A glutamate sits on a helix at the centre of this site, with small hydrophobic residues beside it and arginines around the rim. It belongs to our target, a bacterial DNA-binding transcriptional regulator of the HxlR family, and the binder facing it is an antibody Fv. All structures and outcomes here are computed rather than measured, so they may be mistaken.

The target sequence: MPPESAAPTPSSSSDVLPAAVGPCQPDCPVARAARILDGRWTTRILRDLLGGTRRYSELLHSLSGISPKVLSQRLRLLEQEGIIHKTTTPTVPPRTDYSLTPLGEQVRPVVEAMAVFGNRLQDPS

The starting antibody: VH: EVQLVESGAEVKKPGSSVKVSCKASGGTFSSEAISWVRQAPGQGLEWMGRINPSSGSTRYAQKFQGRVTITADESTSTAYMELSSLRSEDTAVYYCARDLHYFLETAMDYWGQGTTVTVSS VL: QSALTQPASVSGSLGQSVTISCTGTSSDVVVYLGMSWYQQHPGKAPNLMIYDTKRASGVSNRFSGSKSGNTASLTISGLQAEDEADYYCSSYVPFIGVVFGGGTKLTVL

This is the structural model for those sequences.
Amino acid sequence: MPPESAAPTPSSSSDVLPAAVGPCQPDCPVARAARILDGRWTTRILRDLLGGTRRYSELLHSLSGISPKVLSQRLRLLEQEGIIHKTTTPTVPPRTDYSLTPLGEQVRPVVEAMAVFGNRLQDPS
Amino acid sequence: EVQLVESGAEVKKPGSSVKVSCKASGGTFSSEAISWVRQAPGQGLEWMGRINPSSGSTRYAQKFQGRVTITADESTSTAYMELSSLRSEDTAVYYCARDLHYFLETAMDYWGQGTTVTVSS
Amino acid sequence: QSALTQPASVSGSLGQSVTISCTGTSSDVVVYLGMSWYQQHPGKAPNLMIYDTKRASGVSNRFSGSKSGNTASLTISGLQAEDEADYYCSSYVPFIGVVFGGGTKLTVL
Repeated sequence: MPPESAAPTPSSSSDVLPAAVGPCQPDCPVARAARILDGRWTTRILRDLLGGTRRYSELLHSLSGISPKVLSQRLRLLEQEGIIHKTTTPTVPPRTDYSLTPLGEQVRPVVEAMAVFGNRLQDPS
Repeated sequence: EVQLVESGAEVKKPGSSVKVSCKASGGTFSSEAISWVRQAPGQGLEWMGRINPSSGSTRYAQKFQGRVTITADESTSTAYMELSSLRSEDTAVYYCARDLHYFLETAMDYWGQGTTVTVSS
Repeated sequence: QSALTQPASVSGSLGQSVTISCTGTSSDVVVYLGMSWYQQHPGKAPNLMIYDTKRASGVSNRFSGSKSGNTASLTISGLQAEDEADYYCSSYVPFIGVVFGGGTKLTVL
């Protein structure tokens, strides 16, 4: 009986993941996405912006319990990562609008999947 | 007061296209989505798709994918729905509606008066 | 087939209450915020009555919405003749878009 490759080691590796799933090194696609979606508020900010361009005050009102400091920090991070675009209109007082970039719009199916999963978590079967 | 006014009734032949306009007034056109909903005689409501006017993002119902194109012009506060390759089964009243919740939700709080499209030979 | 199921018709007597149900046909229907209810009289555009459990502007407090599990309900108390109409539920379905139920004809006896 010809031996297959040495990959199948008897019993010693029976608990490991399938061969197609390697370690999630720091730069794996899931890890890259998770850095963007990190924190209590980031996916909820993205959810609001998937609904359209929003003013800062609209985001602050929508995200009950978020402080202005935390919201500003999250928005700055998202802008630095190229996920959102900030537009400032020089009114009195100045008006700031936020919208998703083309890259940011790619989060849409991710947030839709999160909604499906979250809905199943509240419905114990 | 938000108002949506649609273009007038249309009579079309099979195989042609129709483009219905929906002009918004009395509110903020770009901050809310515009949905298109049709209703064939004696039938229920059928969602066709919606657009976020500020980004141009669209989603179409699978049934109409490839035949429907929804667009918006912020400068005129007007949305458009174009349906191609018309068939007699496309005879319906076509509504535009302001949809308050573009993503993950839907609440159509203001509706146009409806545009009757008749497809016959 | 619609992802939202409504009874084809319901009836109630003047002054009584009636409840119209709307049930998602699969676990992919997201009901948590999103069931809207519309009233439509013959020849007229639909009117938004309820979003989730909240009444739309100008809607009588005789109309109320509730939800439990994957079912939303519209309750109309103190039935009046003008309540006779078609009623539609609607929800957003992830990856699909907006879906309407098949509609319920309310007859006031």

Numbering is sequential along each chain, and antibody residues are marked heavy-chain or light-chain. That target glutamate, Glu112, starts with a salt bridge to heavy-chain Arg59 and hydrogen bonds to light-chain Tyr92 and the backbone of light-chain Phe95.

What does heavy-chain Ser57His do in CDR-H2? It is expected to help. Serine only grazes target Glu105 and Arg108, whereas the longer histidine lies against Arg108 and hydrogen bonds to it. A polar ring can do both jobs, which probably explains the gain. This design becomes the parent sequence, the baseline for the next round.

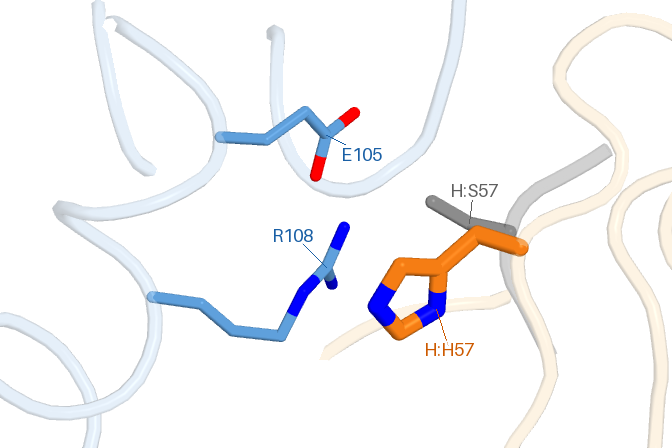
Heavy-chain Ser57His beside target Glu105 and Arg108, with the old side chain gray, the new one orange and target residues blue. Here and below, any dashes link polar atoms that lie close in one sampled model; some don't hold up in repeat predictions, and the text doesn't count them.

How do light-chain Pro94Thr and Phe95Asn fare in CDR-L3? The modelled interface deteriorates sharply. In the parent sequence, the proline rests on target Val116 and the phenylalanine covers Pro109, Glu112, Ala113 and Val116. Polar side chains plausibly suit this largely hydrophobic patch poorly, though the variant cannot be placed reliably.

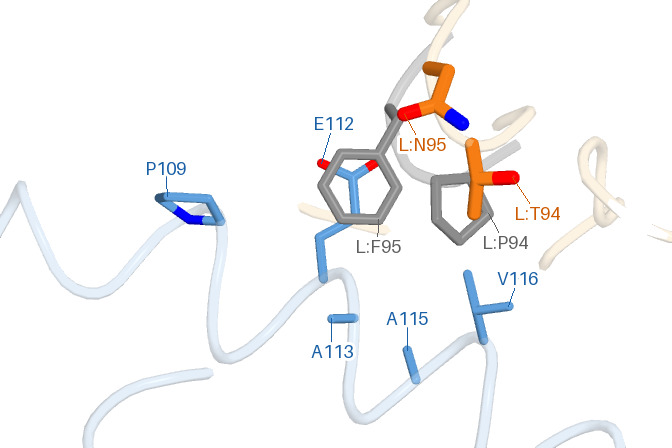
Light-chain Pro94Thr and Phe95Asn near target Pro109, Glu112, Ala113 and Val116.

What about heavy-chain Phe103Leu with light-chain Pro94His? The pair scores far below the parent sequence. The CDR-H3 phenylalanine nestles among target Arg47, Leu50, Arg108, Val111 and Glu112. Leucine may fit there badly, or histidine may crowd target Val116, but this round cannot separate the two.

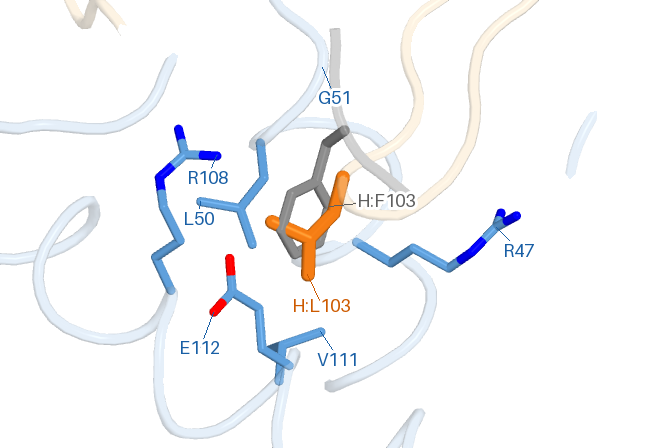
Heavy-chain Phe103Leu among target Arg47, Leu50, Arg108, Val111 and Glu112.

And heavy-chain Phe103Met with Glu105Ala? These are predicted to destabilize the complex severely. A flexible chain replaces the ring, and alanine cannot keep the glutamate's salt bridge to target Arg47. Either loss could matter, and no dependable structure emerges.

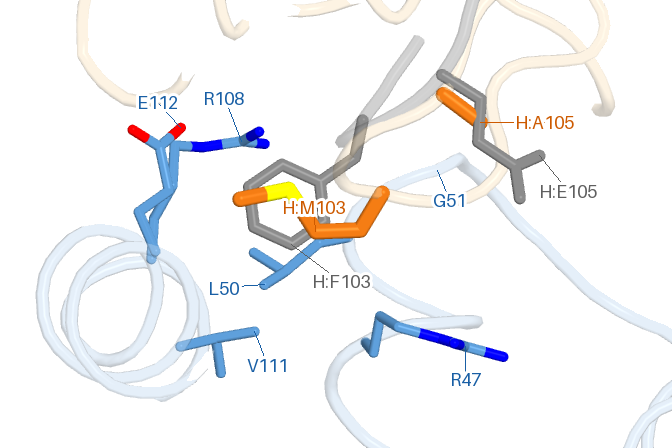
Heavy-chain Phe103Met and Glu105Ala near target Arg47, Leu50 and Arg108.

What follows from light-chain Ser27Gly, Tyr32Arg, Leu33Asp and Phe95Tyr? The set is expected to reduce affinity. In CDR-L1, arginine trades packing on target Asn119 and Gln122 for a hydrogen bond to the Asn119 backbone and a salt bridge with Asp123, while the glycine and aspartate lose their predecessors' faint contacts. The new tyrosine bonds to the backbone of target Ala113 but stops packing against Pro109 and Ala113. The added polar bonds apparently do not repay the losses.

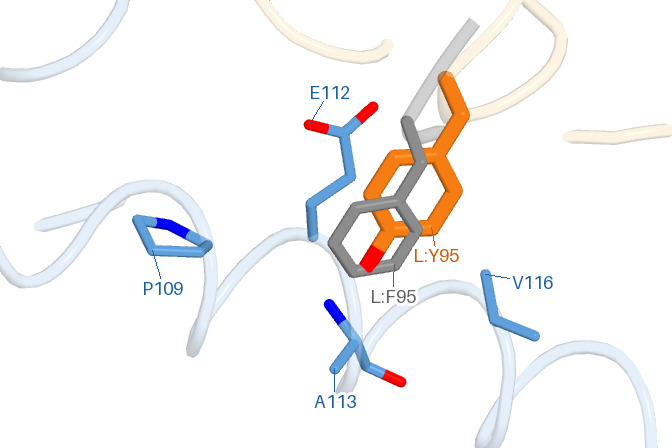
Light-chain Phe95Tyr beside target Pro109, Glu112, Ala113 and Val116.

Where do heavy-chain Ser30Thr, Tyr102Ala and Phe103Gly lead, together with light-chain Val29Asn? The modelled interface improves, and all four enter the parent sequence. Alanine only brushes target Gly51, where tyrosine rested, and glycine exchanges the phenylalanine's broad packing for a backbone hydrogen bond to target Arg108. At previously idle positions, the threonine's backbone bonds to target Thr53 and the asparagine to target Arg120.

Elsewhere, heavy-chain Glu32 pairs with target Arg54 and heavy-chain Ser55 bonds to target Glu105, although some packing on target Ala115, Val116 and Asn119 goes. A slimmer CDR-H3 may let the antibody settle differently, but no single replacement can take the credit.

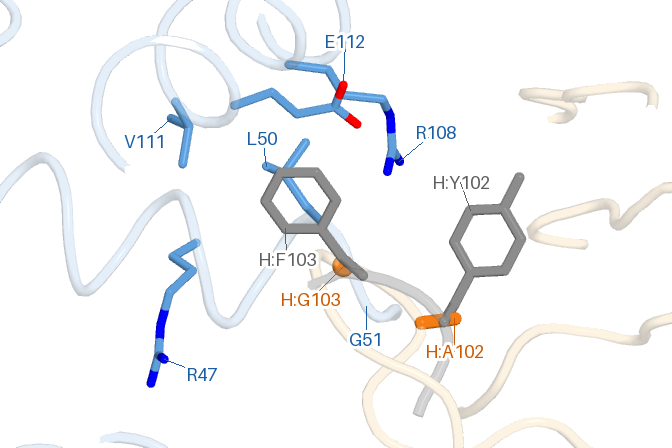
Heavy-chain Tyr102Ala and Phe103Gly near target Leu50, Gly51 and Arg108.

How does the site respond to heavy-chain Leu104Tyr? This replacement is expected to hurt. Leucine touches target Arg47, Val111 and Glu112, while tyrosine keeps only Arg47. A branched aliphatic side chain seems to fit against the helix better than a long, flat ring.

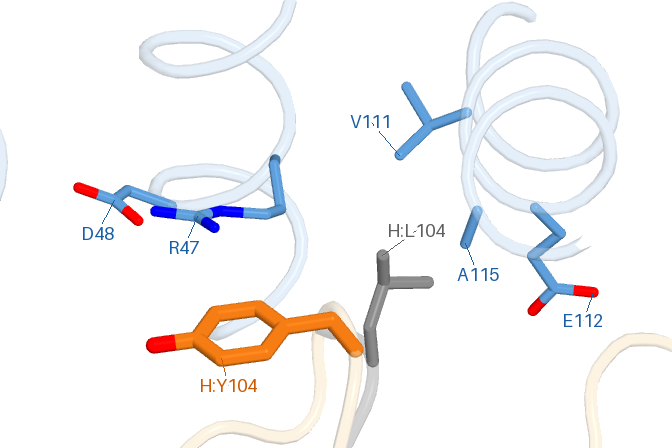
Heavy-chain Leu104Tyr beside target Arg47, Val111 and Glu112.

What is the effect of heavy-chain Asn52Pro? It scores below the parent sequence. Asparagine skims target Leu49 through Gly52 and Glu105, and proline skims only Leu50. Heavy-chain His57 also loses its hold on target Arg108, suggesting that the rigid proline reshapes CDR-H2.

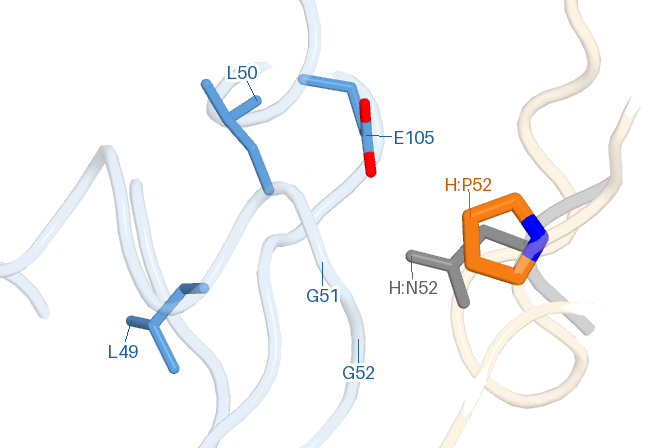
Heavy-chain Asn52Pro near target Leu49, Leu50, Gly51, Gly52 and Glu105.

What happens with heavy-chain Glu32Arg, His57Tyr and Gly103Phe plus light-chain Phe95Asp? Together they are predicted to destabilize the complex. The restored phenylalanine regains its old packing, but tyrosine lacks histidine's hydrogen bond to target Arg108. Arginine turns a salt bridge with target Arg54 into a meeting of positive charges, and aspartate puts a negative charge beside target Glu112. Repulsion probably contributes to the decline.

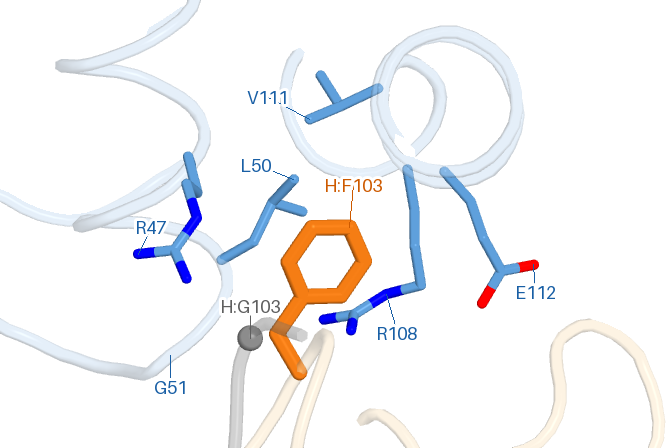
Heavy-chain Gly103Phe among target Arg47, Leu50, Arg108, Val111 and Glu112.

What does light-chain Phe95Asn do alone? It is expected to reduce affinity. The backbone hydrogen bond to target Glu112 survives, but packing against Pro109, Glu112 and Ala113 disappears. With nothing else replaced, this round points to the value of the ring itself.

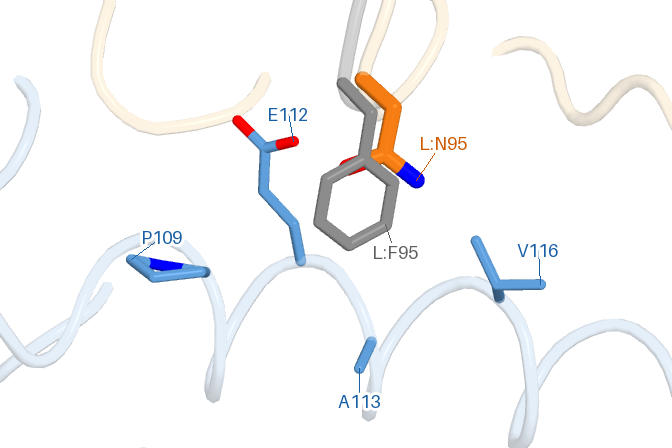
Light-chain Phe95Asn beside target Pro109, Glu112 and Ala113.

How about heavy-chain Thr30Met with Leu104Lys? The design scores far below the parent sequence and has no trustworthy placement. Threonine's backbone had bonded to target Thr53, and leucine had lain against target Arg47, Val111 and Glu112. Burying lysine's charge near that arginine could be costly, though methionine may share the blame.

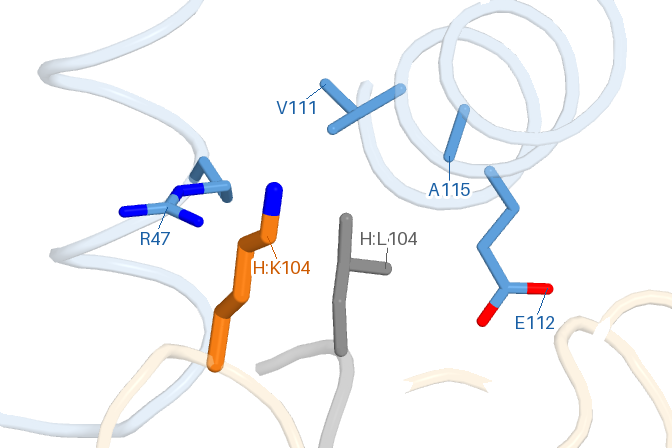
Heavy-chain Leu104Lys, overlaid on the parent's pose, near target Arg47, Val111 and Glu112.

What comes of heavy-chain Gly103Leu with light-chain Asn29Ser, Tyr92Phe and Phe95Met? They are expected to hurt badly. In the parent sequence these positions hydrogen bond to target Arg108, Arg120 and Glu112. The replacements add bulk to CDR-H3, shorten a polar side chain and remove a hydroxyl and a ring, but the structure is too uncertain to show which matters.

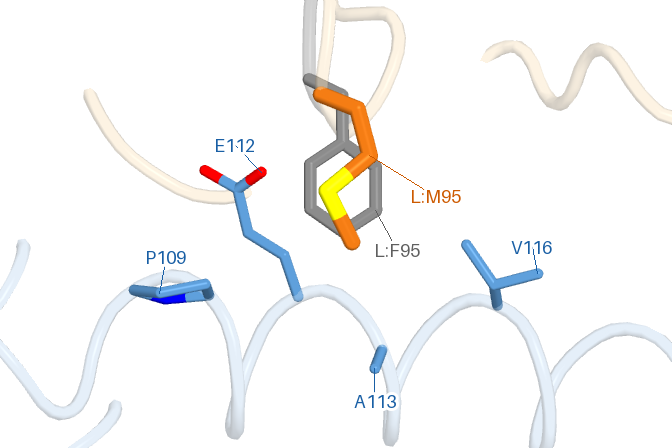
Light-chain Phe95Met beside target Pro109, Glu112, Ala113 and Val116.

How do heavy-chain Glu32Tyr and light-chain Tyr92Glu compare with the parent sequence? They are expected to enhance affinity, and both are carried forward. Their own contacts do not explain it: tyrosine gives up the salt bridge to target Arg54 and just grazes Gly51, while the new glutamate loses contact with target Glu112. The benefit may be indirect, since heavy-chain His101 now rests on target Gly51 and bonds to Arg108, and heavy-chain Thr30 pairs backbone to backbone with target Thr53.

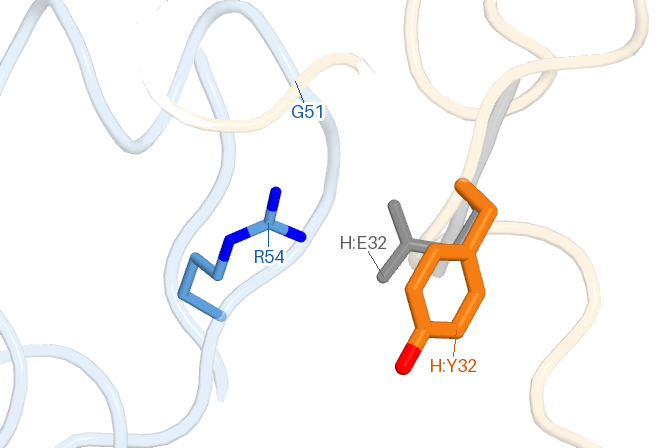
Heavy-chain Glu32Tyr near target Gly51 and Arg54.

What does light-chain Pro94Trp bring? The modelled interface deteriorates greatly. Proline sits against target Glu112 and Val116, and the variant finds no convincing fit. Tryptophan may be too large, or CDR-L3 may depend on proline's constrained backbone.

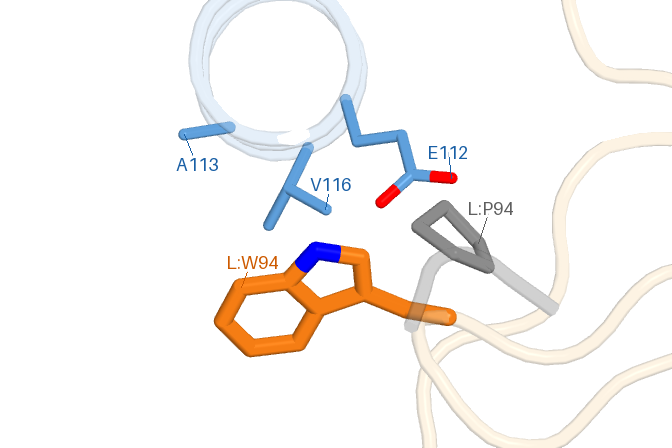
Light-chain Pro94Trp beside target Glu112, Ala113 and Val116.

What about heavy-chain Ser54Asn, His101Ser and Gly103Trp with light-chain Asp28Glu? The combination is predicted to destabilize the complex strongly, leaving its geometry unclear. The original serine hardly meets the target, but histidine bonds to target Arg108, glycine's backbone now bonds to target Arg47, and aspartate forms a salt bridge with target Arg120. Crowding by tryptophan and loss of histidine's reach are both plausible causes.

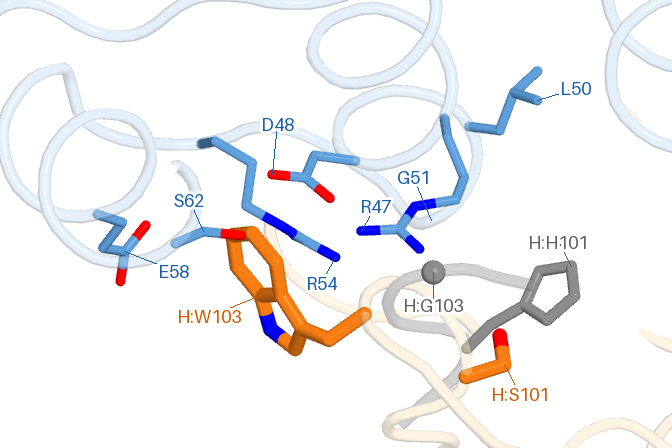
Heavy-chain His101Ser and Gly103Trp near target Arg47, Leu50 and Gly51.

How do heavy-chain Leu104Gly and light-chain Leu33Asp fare? They score far below the parent sequence. The heavy-chain leucine lies against target Leu50, Val111 and Glu112, and the light-chain leucine against target Ala115. No reliable complex is predicted, but stripping away both hydrophobic side chains is a likely reason for the drop.

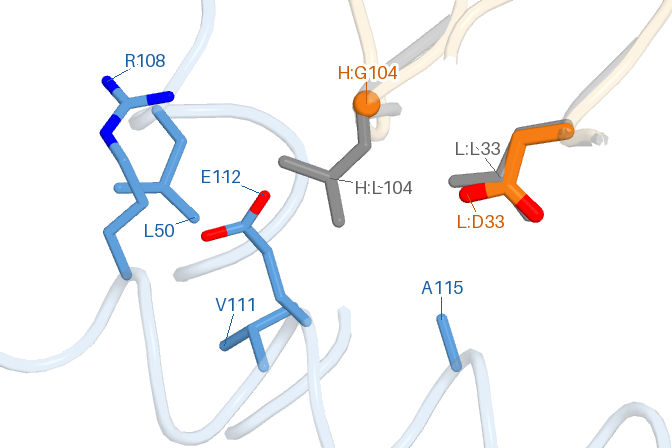
Heavy-chain Leu104Gly and light-chain Leu33Asp, overlaid on the parent's pose, near target Leu50, Val111, Glu112 and Ala115.

The best design overall carries heavy-chain Ser30Thr, Glu32Tyr, Ser57His, Tyr102Ala and Phe103Gly with light-chain Val29Asn and Tyr92Glu. It scores far above the start, and its interface is predicted with moderate confidence.

Its sequence: VH: EVQLVESGAEVKKPGSSVKVSCKASGGTFTSYAISWVRQAPGQGLEWMGRINPSSGHTRYAQKFQGRVTITADESTSTAYMELSSLRSEDTAVYYCARDLHAGLETAMDYWGQGTTVTVSS VL: QSALTQPASVSGSLGQSVTISCTGTSSDNVVYLGMSWYQQHPGKAPNLMIYDTKRASGVSNRFSGSKSGNTASLTISGLQAEDEADYYCSSEVPFIGVVFGGGTKLTVL

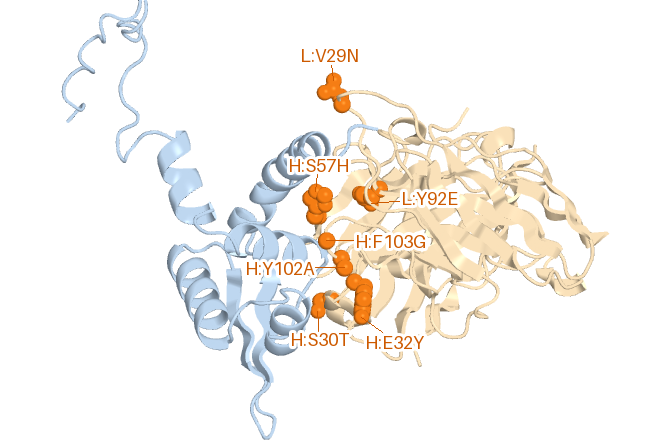
The final complex, with the target pale blue, the antibody pale orange and side chains that differ from the start as orange spheres.

Against this target, the predictions favor hydrophobic cover for the helix around Glu112. That means phenylalanine at light-chain 95 over target Pro109 and Ala113, compact proline at light-chain 94 against target Val116, and leucine at heavy-chain 104 against target Leu50 and Val111.

Around that core, they favor polar partners: heavy-chain Arg59 for target Glu112, light-chain Asp28 for target Arg120, and heavy-chain His57 and His101 for target Arg108. Heavy-chain Thr30, Ser31 and Asn52 add hydrogen bonds along target Leu50 to Arg54. Glycine is favored at heavy-chain 103, although that position only ever changes alongside others.

The predictions argue against polar or charged replacements in the hydrophobic core, large rings at light-chain 94 or heavy-chain 104, proline at heavy-chain 52 and, more tentatively, like charges beside target Arg54 or Glu112.